# Side-chain replacements in a minibinder against a Lokiarchaeota serine aminopeptidase

The binder covers a broad, largely hydrophobic surface of strands and flanking helices, bordered by polar loops and an acidic patch. This surface belongs to the serine aminopeptidase S33 domain-containing protein of Candidatus Lokiarchaeota archaeon Loki_b31.

Target sequence: MGYSFLVFNFRGYRSSQGEVSITSQVSDSIKIIEFVIKMAERNVFNLNSVNLLAHDFGAYVALILNSKINFLNRMLLISPIINLEKHVYHIDFSKSLRYINQFLPGNVKGIENVDEFIKKTKNELKTKSYQIKEVLKQLNCKTLRIVIGNLDKITPVNEITEIVQNSINNLDLVIIDNMDHEIIQEEEVEKIHEEIKNFFKF

Starting minibinder, 77 residues: MEPRPVVIAIFSGPVPTGNFSNGERVYDEDNGLLIRIFKDFPDTKEEVRRRWRRFRREFGDDDDVSLFSFLVYLFSS

Predicted starting complex, target first:
């Protein structure tokens, strides 16, 4: 064992300042990497075993981060939103944001005007270093696994496979039966825990 | 003694509020980031099930329950 598990608050969530965006989350993730390097210099972390665990939009950010740094070891992506370039035009994207504003007000800063947030996100996606096809040209980590539930309608297996099939040699894809995108059922959580343990060899 | 391997959690969503007794709370003044570092992981499905059920009781049926929230809780117990 002996693994440390590090979590942090992105800009725009609850007690953190600022607003949610692709750029702000990539920037915050880079700051976390800088912190990890600083701790490794103090012999707290092993720089040869810096690993990522990510879900949903965070998995998209993790891929961008991985394309910008070259020392990451194991990366586990759960239900990665790598179809965002198409997803931002889908009505379900705007519906999800309006739901958060209605039922979870104040939890996420920067999405109060949904149409403006979507417009900003579409503009961010014009940045080449955020475009998934460019990001996938620089898979710098040593070991990558993608985990998707077969009932996931946000990041469907067929759609994710189409995006990655020509960009990732020897794709390690795990499809979990009877699991959707939210992963809130007891059996789903148990399956995800097992995947995390097995992949990082806890 | 020996430097530890680290897993960085990159999740979209709020980090659950509250005290986590086994997590070291670190505030990075230079970057204004709140960082938490945990060292404990449940080894068995039985322990995971117990922690998940406790998590659901504490945070209930709120729509802000997420995989990220549970993973933080799981490693913090």
């Amino acid at each position: 064992m002996g693994y440390s598990f590090l979590v942090f608050n992105f800009r725009g969530y609850r007690s953190s300042q600022g607003e949610v965006s692709i750029t702000s989350q990539v920037s915050d993730s880079i700051k976390i990497i800088e912190f990890v390097i600083k701790m490794a210099e103090r012999n707290v972390f092993n720089l040869n075993s810096v690993n990522l665990l990510a879900h949903d939009f965070g998995a998209y950010v993790a891929l961008i981060l991985n394309s910008k740094i070259n020392f990451l070891n194991r990366m586990l992506l759960i239900s990665p939103i790598i179809n965002l370039e198409k997803h931002v035009y889908h009505i379900d994207f705007s519906k999800s944001l309006r739901y958060i504003n209605q039922f979870l007000p104040g939890n996420v800063k920067g999405i109060e005007n949904v149409d403006e947030f979507i417009k900003k996100t579409k503009n961010e996606l014009k940045t080449k270093s955020y475009q998934i096809k460019e990001v996938l040209k620089q898979l710098n980590c040593k070991t990558l696994r993608i985990v998707i539930g077969n009932l996931d309608k946000i990041t469907p297996v067929n759609e994710i496979t189409e995006i990655v099939q020509n960009s990732i040699n020897n794709l390690d894809l795990v499809i979990i039966d009877n699991m959707d995108h939210e992963i809130i059922q007891e059996e789903e959580v148990e399956k995800i825990h097992e995947e995390i343990k097995n992949f990082f060899k806890f | 003694m020996e430097p530890r391997p680290v897993v960085i959690a990159i999740f979209s969503g709020p980090v659950p509020t509250g005290n986590f007794s086994n997590g070291e709370r670190v505030y990075d003044e230079d970057n204004g980031l709140l960082i938490r570092i945990f060292k404990d992981f449940p080894d068995t499905k039985e322990e995971v099930r117990r922690r998940w059920r406790r998590f659901r009781r504490e945070f209930g049926d709120d729509d802000d329950v997420s995989l990220f929230s549970f993973l933080v809780y799981l490693f913090s117990s």

The binder's first strand pairs with two target strands, its third strand adds further backbone hydrogen bonds, and its helices reach the target's C-terminal region. All structures and binding outcomes here are computed predictions, and none has been measured. Each mutant is built on and compared with the current lead, the best design so far.

## 1. L67F

Binder Leu67, in the second helix, rests against target His55 and Ile183. For the L67F mutant, predicted affinity stays level, and the starting design remains the lead. The ring keeps target Ile183 but trades His55 for Ile192, apparently an even exchange.

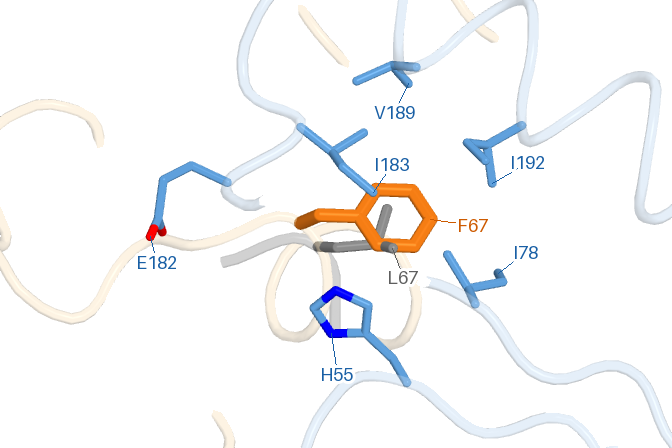
L67F near target His55, Ile183 and Ile192, with the old side chain gray, the new one orange and target residues blue. Each close-up shows one of several predicted models, with close polar atoms joined by dashes; the text goes by what most predictions agree on, which may be fewer bonds.

## 2. V15I, L67F and F68E

L67F is combined with replacements of binder Val15, a loop residue touching target Asn9, and Phe68, a second-helix residue touching target Val7. According to the structural model, the combination increases binding, and all three replacements are carried forward.

Ile15 adds a backbone hydrogen bond to target Asn9, Phe67 sits among target His55, Ile78, Ile183 and Ile192, and Glu68 hydrogen-bonds to that histidine. Fuller packing and a polar partner for the histidine may both help, but the contributions cannot be separated.

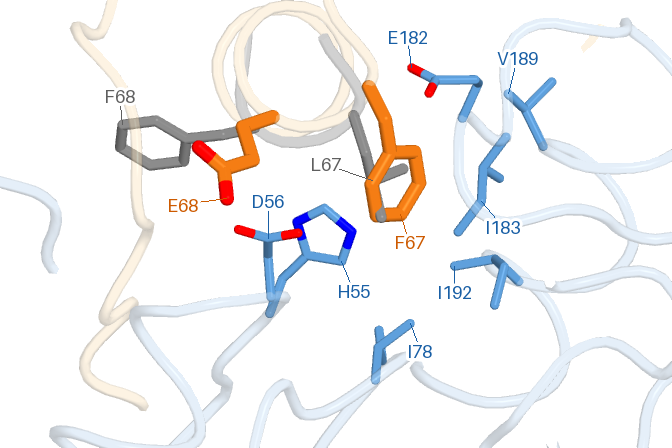
L67F and F68E with target His55, Ile78, Ile183 and Ile192.

## 3. V6L

Binder Val6, in the first strand, contacts target Ser4, Phe45 and Val50. If V6L is made, binding is expected to be comparable, so the lead is unchanged. Leucine preserves the backbone pairing and reaches target Val36 instead of Val50, while binder Ile8 loses its own contact with that Val36. Packing seems merely to be redistributed.

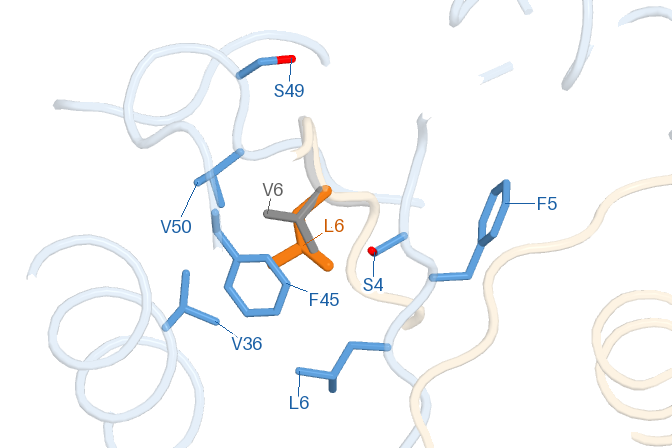
V6L with target Ser4, Val36, Phe45 and Val50.

## 4. D43S

Binder Asp43, in a loop, hydrogen-bonds through its backbone to target Lys197. As modelled, D43S renders the binder no more or less sticky, and it is not kept. Serine makes the same bond, suggesting that the carboxylate contributes little.

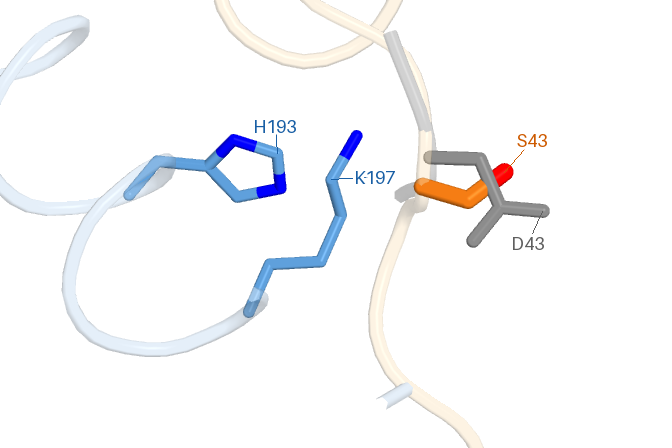
D43S with target His193 and Lys197.

## 5. G13S, N31Q and D63W

In the binder's loops, Gly13 grazes target Asn9 and Tyr13, Asn31 touches target Lys31, and Asp63 touches target Leu104. After these replacements, the binder is predicted to match the current lead, which stays in place.

Ser13 contacts target Tyr13 and hydrogen-bonds to target Arg14, Gln31 has no stable partner, and Trp63 shifts to target Phe103. Gains and losses may cancel.

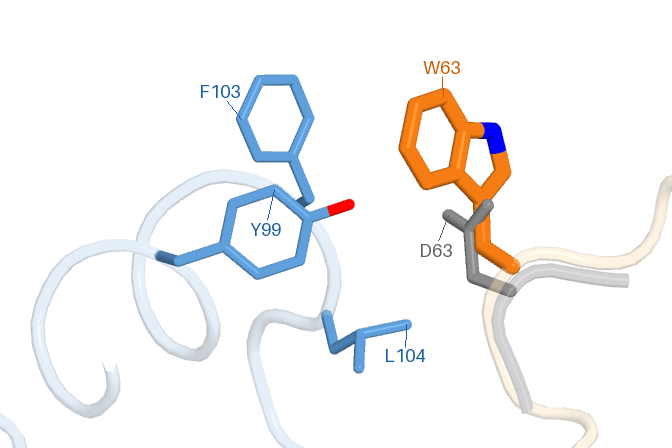
D63W with target Tyr99, Phe103 and Leu104.

## 6. D28E

Binder Asp28, in the second strand, makes no lasting contact with the target. For the D28E mutant, computed affinity holds level, and aspartate is retained. The longer glutamate reaches target Phe35 as binder Val26 loses it, so one contact probably just substitutes for another.

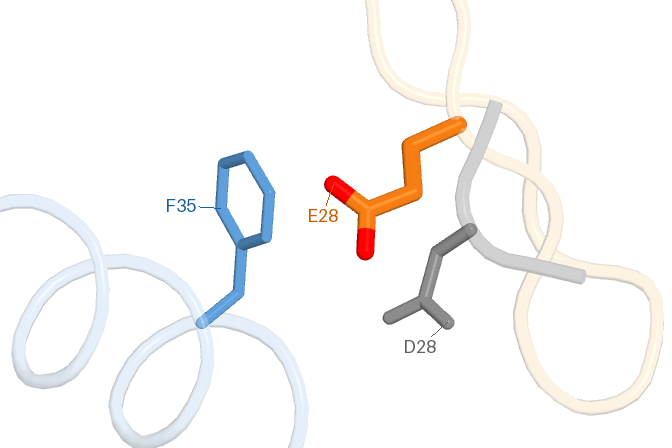
D28E beside target Phe35.

## 7. R4L, L33R and E68N

Binder Arg4, in the N-terminal loop, hydrogen-bonds to target Tyr3, Ser4, Val44 and Asn46. Binder Leu33, in the third strand, brushes target Asp28 and Ile32, and binder Glu68 bonds to target His55. The model indicates that the replacements leave binding about the same, and none is adopted.

Leu4 keeps only the backbone bonds to target Val44 and Asn46, while Arg33 forms a salt bridge with target Asp28 that may compensate. Asn68 still hydrogen-bonds to target His55, suggesting that this position need not be charged.

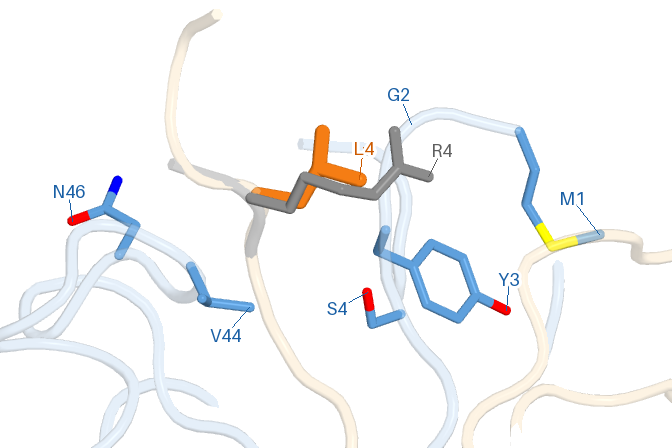
R4L with target Tyr3, Ser4, Val44 and Asn46.

## 8. R36L

Binder Arg36, in the third strand, pairs with target Val7 through the backbone alone. If R36L is made, binding is predicted to be better, and this mutant becomes the current lead.

Leucine retains the hydrogen bond and also packs against target Val7, which binder Ile15 now contacts too. The gain probably comes from enclosing this valine with nonpolar side chains, a role less suited to charged, flexible arginine.

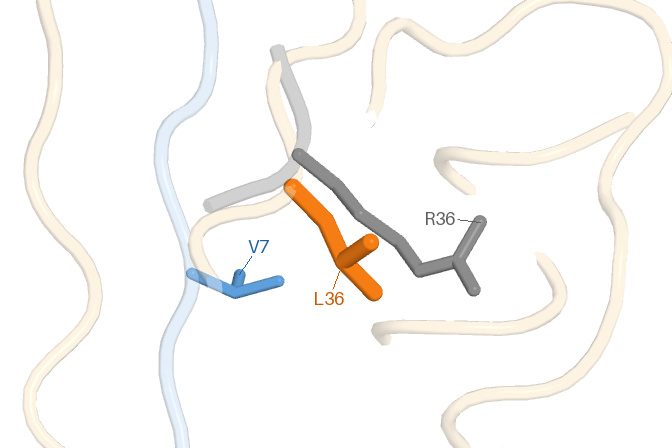
R36L beside target Val7.

## 9. I35L, D43S and F67D

Binder Ile35, in the third strand, lies against target Leu6, Ile32 and Phe35. Binder Asp43 bonds to target Lys197, and Phe67 occupies the pocket of target His55, Ile78, Ile183 and Ile192. After these replacements, the binder shows a large predicted loss in affinity, and the mutant is dropped.

Leu35 keeps its partners and adds target Phe8, and Ser43 keeps the backbone bond. Asp67 abandons the pocket for target Arg14 and Asn107. Because burying a carboxylate among isoleucines is costly, F67D is the likeliest cause, although it is not tested alone.

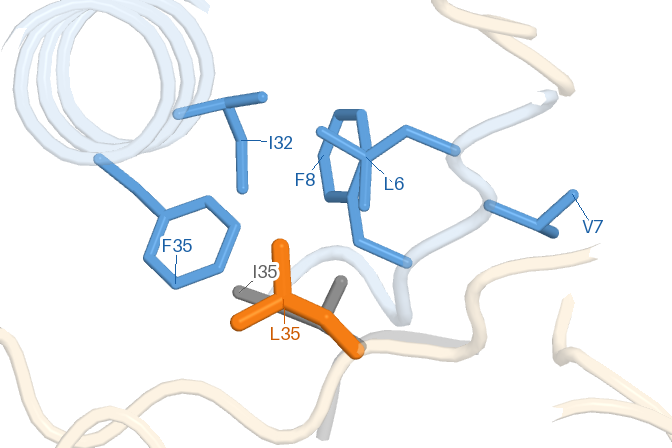
I35L with target Leu6, Phe8, Ile32 and Phe35.

## 10. P42Y, D43Y and E68H

Binder loop residues Pro42 and Asp43 make backbone hydrogen bonds to target His193 and Lys197, respectively, and binder Glu68 bonds to target His55. In the prediction, these replacements render the binder far less sticky, so the lead stands.

Both loop bonds disappear: Tyr42 lies against target Met1 and Lys197, and Tyr43 only skims target His193. His68 still bonds to target His55. Losing the proline and adding bulky rings may distort the loop, though a cost from E68H cannot be excluded.

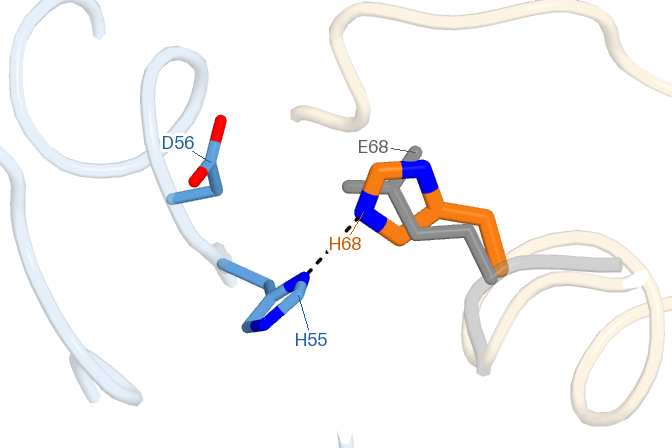
E68H with target His55 and Asp56.

## 11. A9F

Binder Ala9, in the first strand, pairs with target Leu6 and touches target Val7. For the A9F mutant, predicted affinity is essentially level, and alanine stays. The ring contacts target Phe5, Val7 and Leu53, but binder Val7 loses its hold on that leucine. The added bulk appears to compete for surface that is already covered.

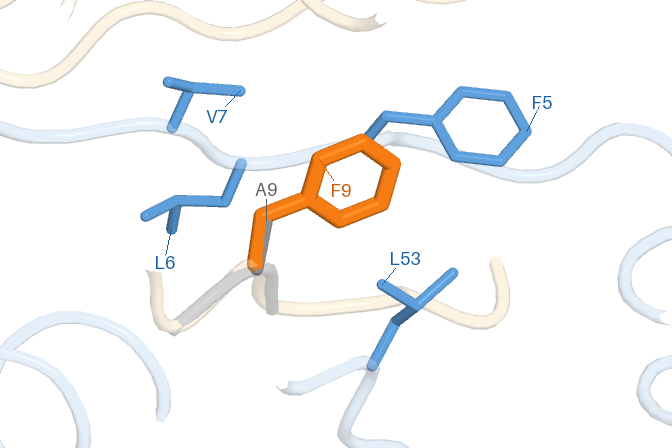
A9F with target Phe5, Leu6, Val7 and Leu53.

## 12. I15L, L34F and R56E

Binder Ile15 sits against target Val7 and Phe8. Binder Leu34, in the third strand, only grazes target Val7 to Asn9, and Arg56, in the first helix, grazes target Ile184. According to the model, the replacements decrease binding, and they are discarded.

Leu15 keeps its backbone bonds but loses its packing, Phe34 gains a backbone bond to target Asn9, and Glu56 remains marginal. The lost packing may be responsible, as may the charge reversal near the target's acidic patch.

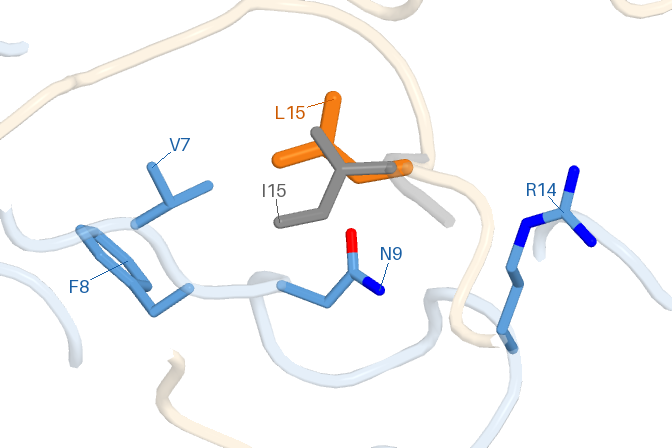
I15L with target Val7, Phe8, Asn9 and Arg14.

## 13. T44S

Binder Thr44, in a loop, makes only glancing contact with target His193. With T44S, binding is expected to be comparable, and the lead is unchanged. Serine is equally peripheral, so the missing methyl group probably matters little.

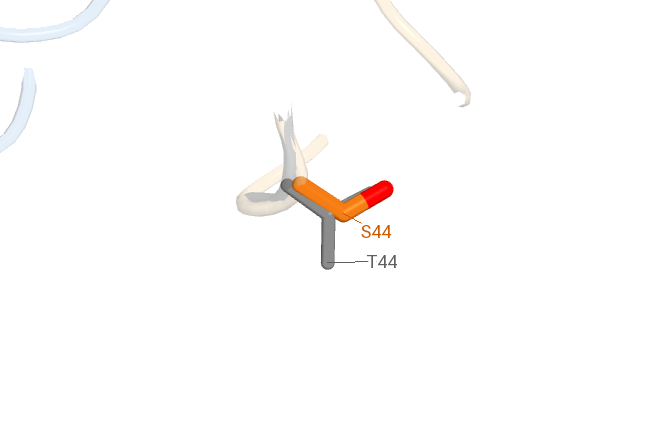
T44S, with no target residue close enough to be drawn.

## 14. R49I, E68I and F70M

Binder Arg49, in the first helix, forms salt bridges with target Glu186 and Glu190. In the binder's second helix, Glu68 bonds to target His55 and Phe70 touches target Val189. As computed, the replacements make the binder less sticky, and none is kept.

Ile49 still touches the glutamates but cannot pair with their charges, Ile68 loses the hydrogen bond, and Met70 retains target Val189. Removing polar partners from polar target residues plausibly explains the decline, without singling out one position.

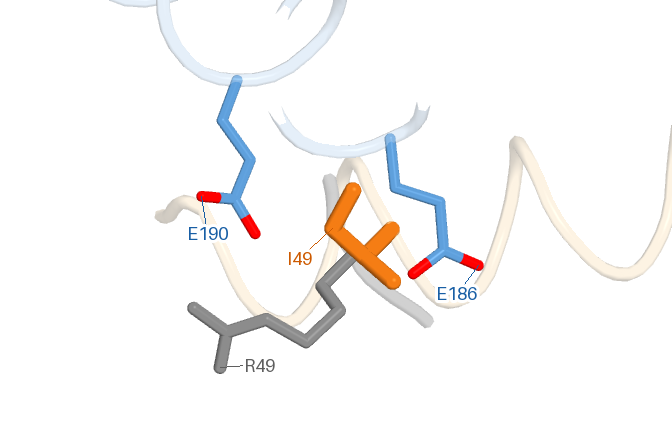
R49I with target Glu186 and Glu190.

## 15. W52Y

Binder Trp52, in the first helix, lies against target Ile184, Glu186 and Val189. After W52Y, the binder shows a predicted gain in affinity and becomes the current lead.

Tyrosine still contacts target Glu186 and Val189 and adds hydrogen bonds to the backbone of target Ile184 and Glu186. Its hydroxyl probably satisfies main-chain groups that tryptophan only covers.

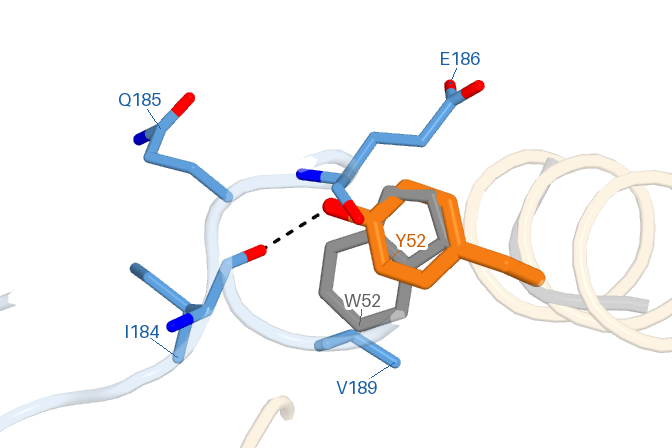
W52Y with target Ile184, Gln185, Glu186 and Val189.

## 16. T17N

Binder Thr17, in a loop, lightly brushes target Asn9. For the T17N mutant, predicted affinity falls, and threonine is retained. Asparagine scarcely reaches target Arg14 and Ser15. Contacts shift elsewhere, around binder Arg4, Pro5 and Phe11, but do not clearly explain the loss.

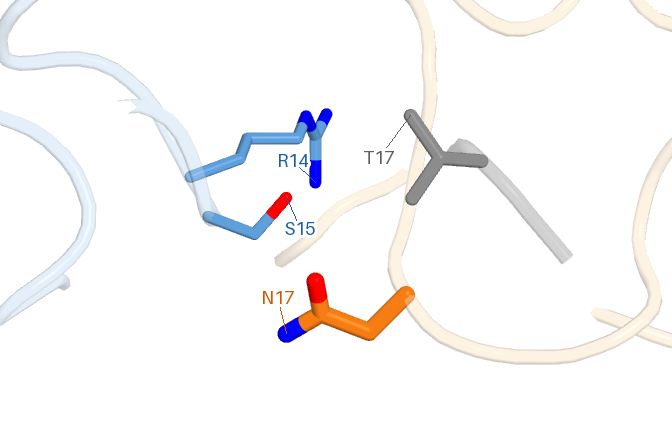
T17N near target Arg14 and Ser15, with the old binder laid onto the new pose.

## Final design and preferences of the target

The best design carries V15I, R36L, W52Y, L67F and F68E, and is predicted to bind far better than the starting design.

Final sequence: MEPRPVVIAIFSGPIPTGNFSNGERVYDEDNGLLILIFKDFPDTKEEVRRRYRRFRREFGDDDDVSFESFLVYLFSS

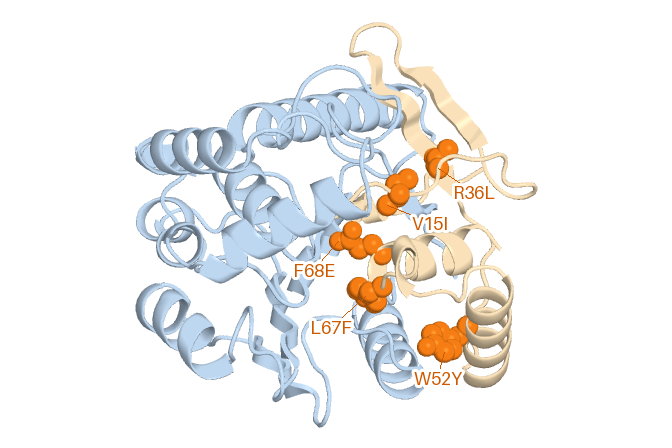
The whole final complex, with the target pale blue, the binder pale orange and side chains that differ from the start as orange spheres.

The predictions favor a binder built on backbone strand pairing and hydrophobic packing, carried by binder residues 6 to 10 and 35 to 38. Leucine at binder position 36 joins isoleucine at 15 in covering target Val7, whereas extra bulk at binder positions 6 and 9 brings no predicted benefit. Binder position 67 suits a hydrophobic side chain, either leucine or phenylalanine, facing target Ile183.

At polar sites, the predictions favor a hydrogen-bonding residue such as glutamate at binder position 68 for target His55, arginine at 49 for target Glu186 and Glu190, and tyrosine at 52 for the nearby target backbone.

Asparagine at binder position 17 is disfavored on its own. On the weaker evidence of combined replacements, the predictions also argue against aspartate at binder position 67, paired tyrosines at 42 and 43, isoleucines at 49 and 68, and I15L together with L34F and R56E.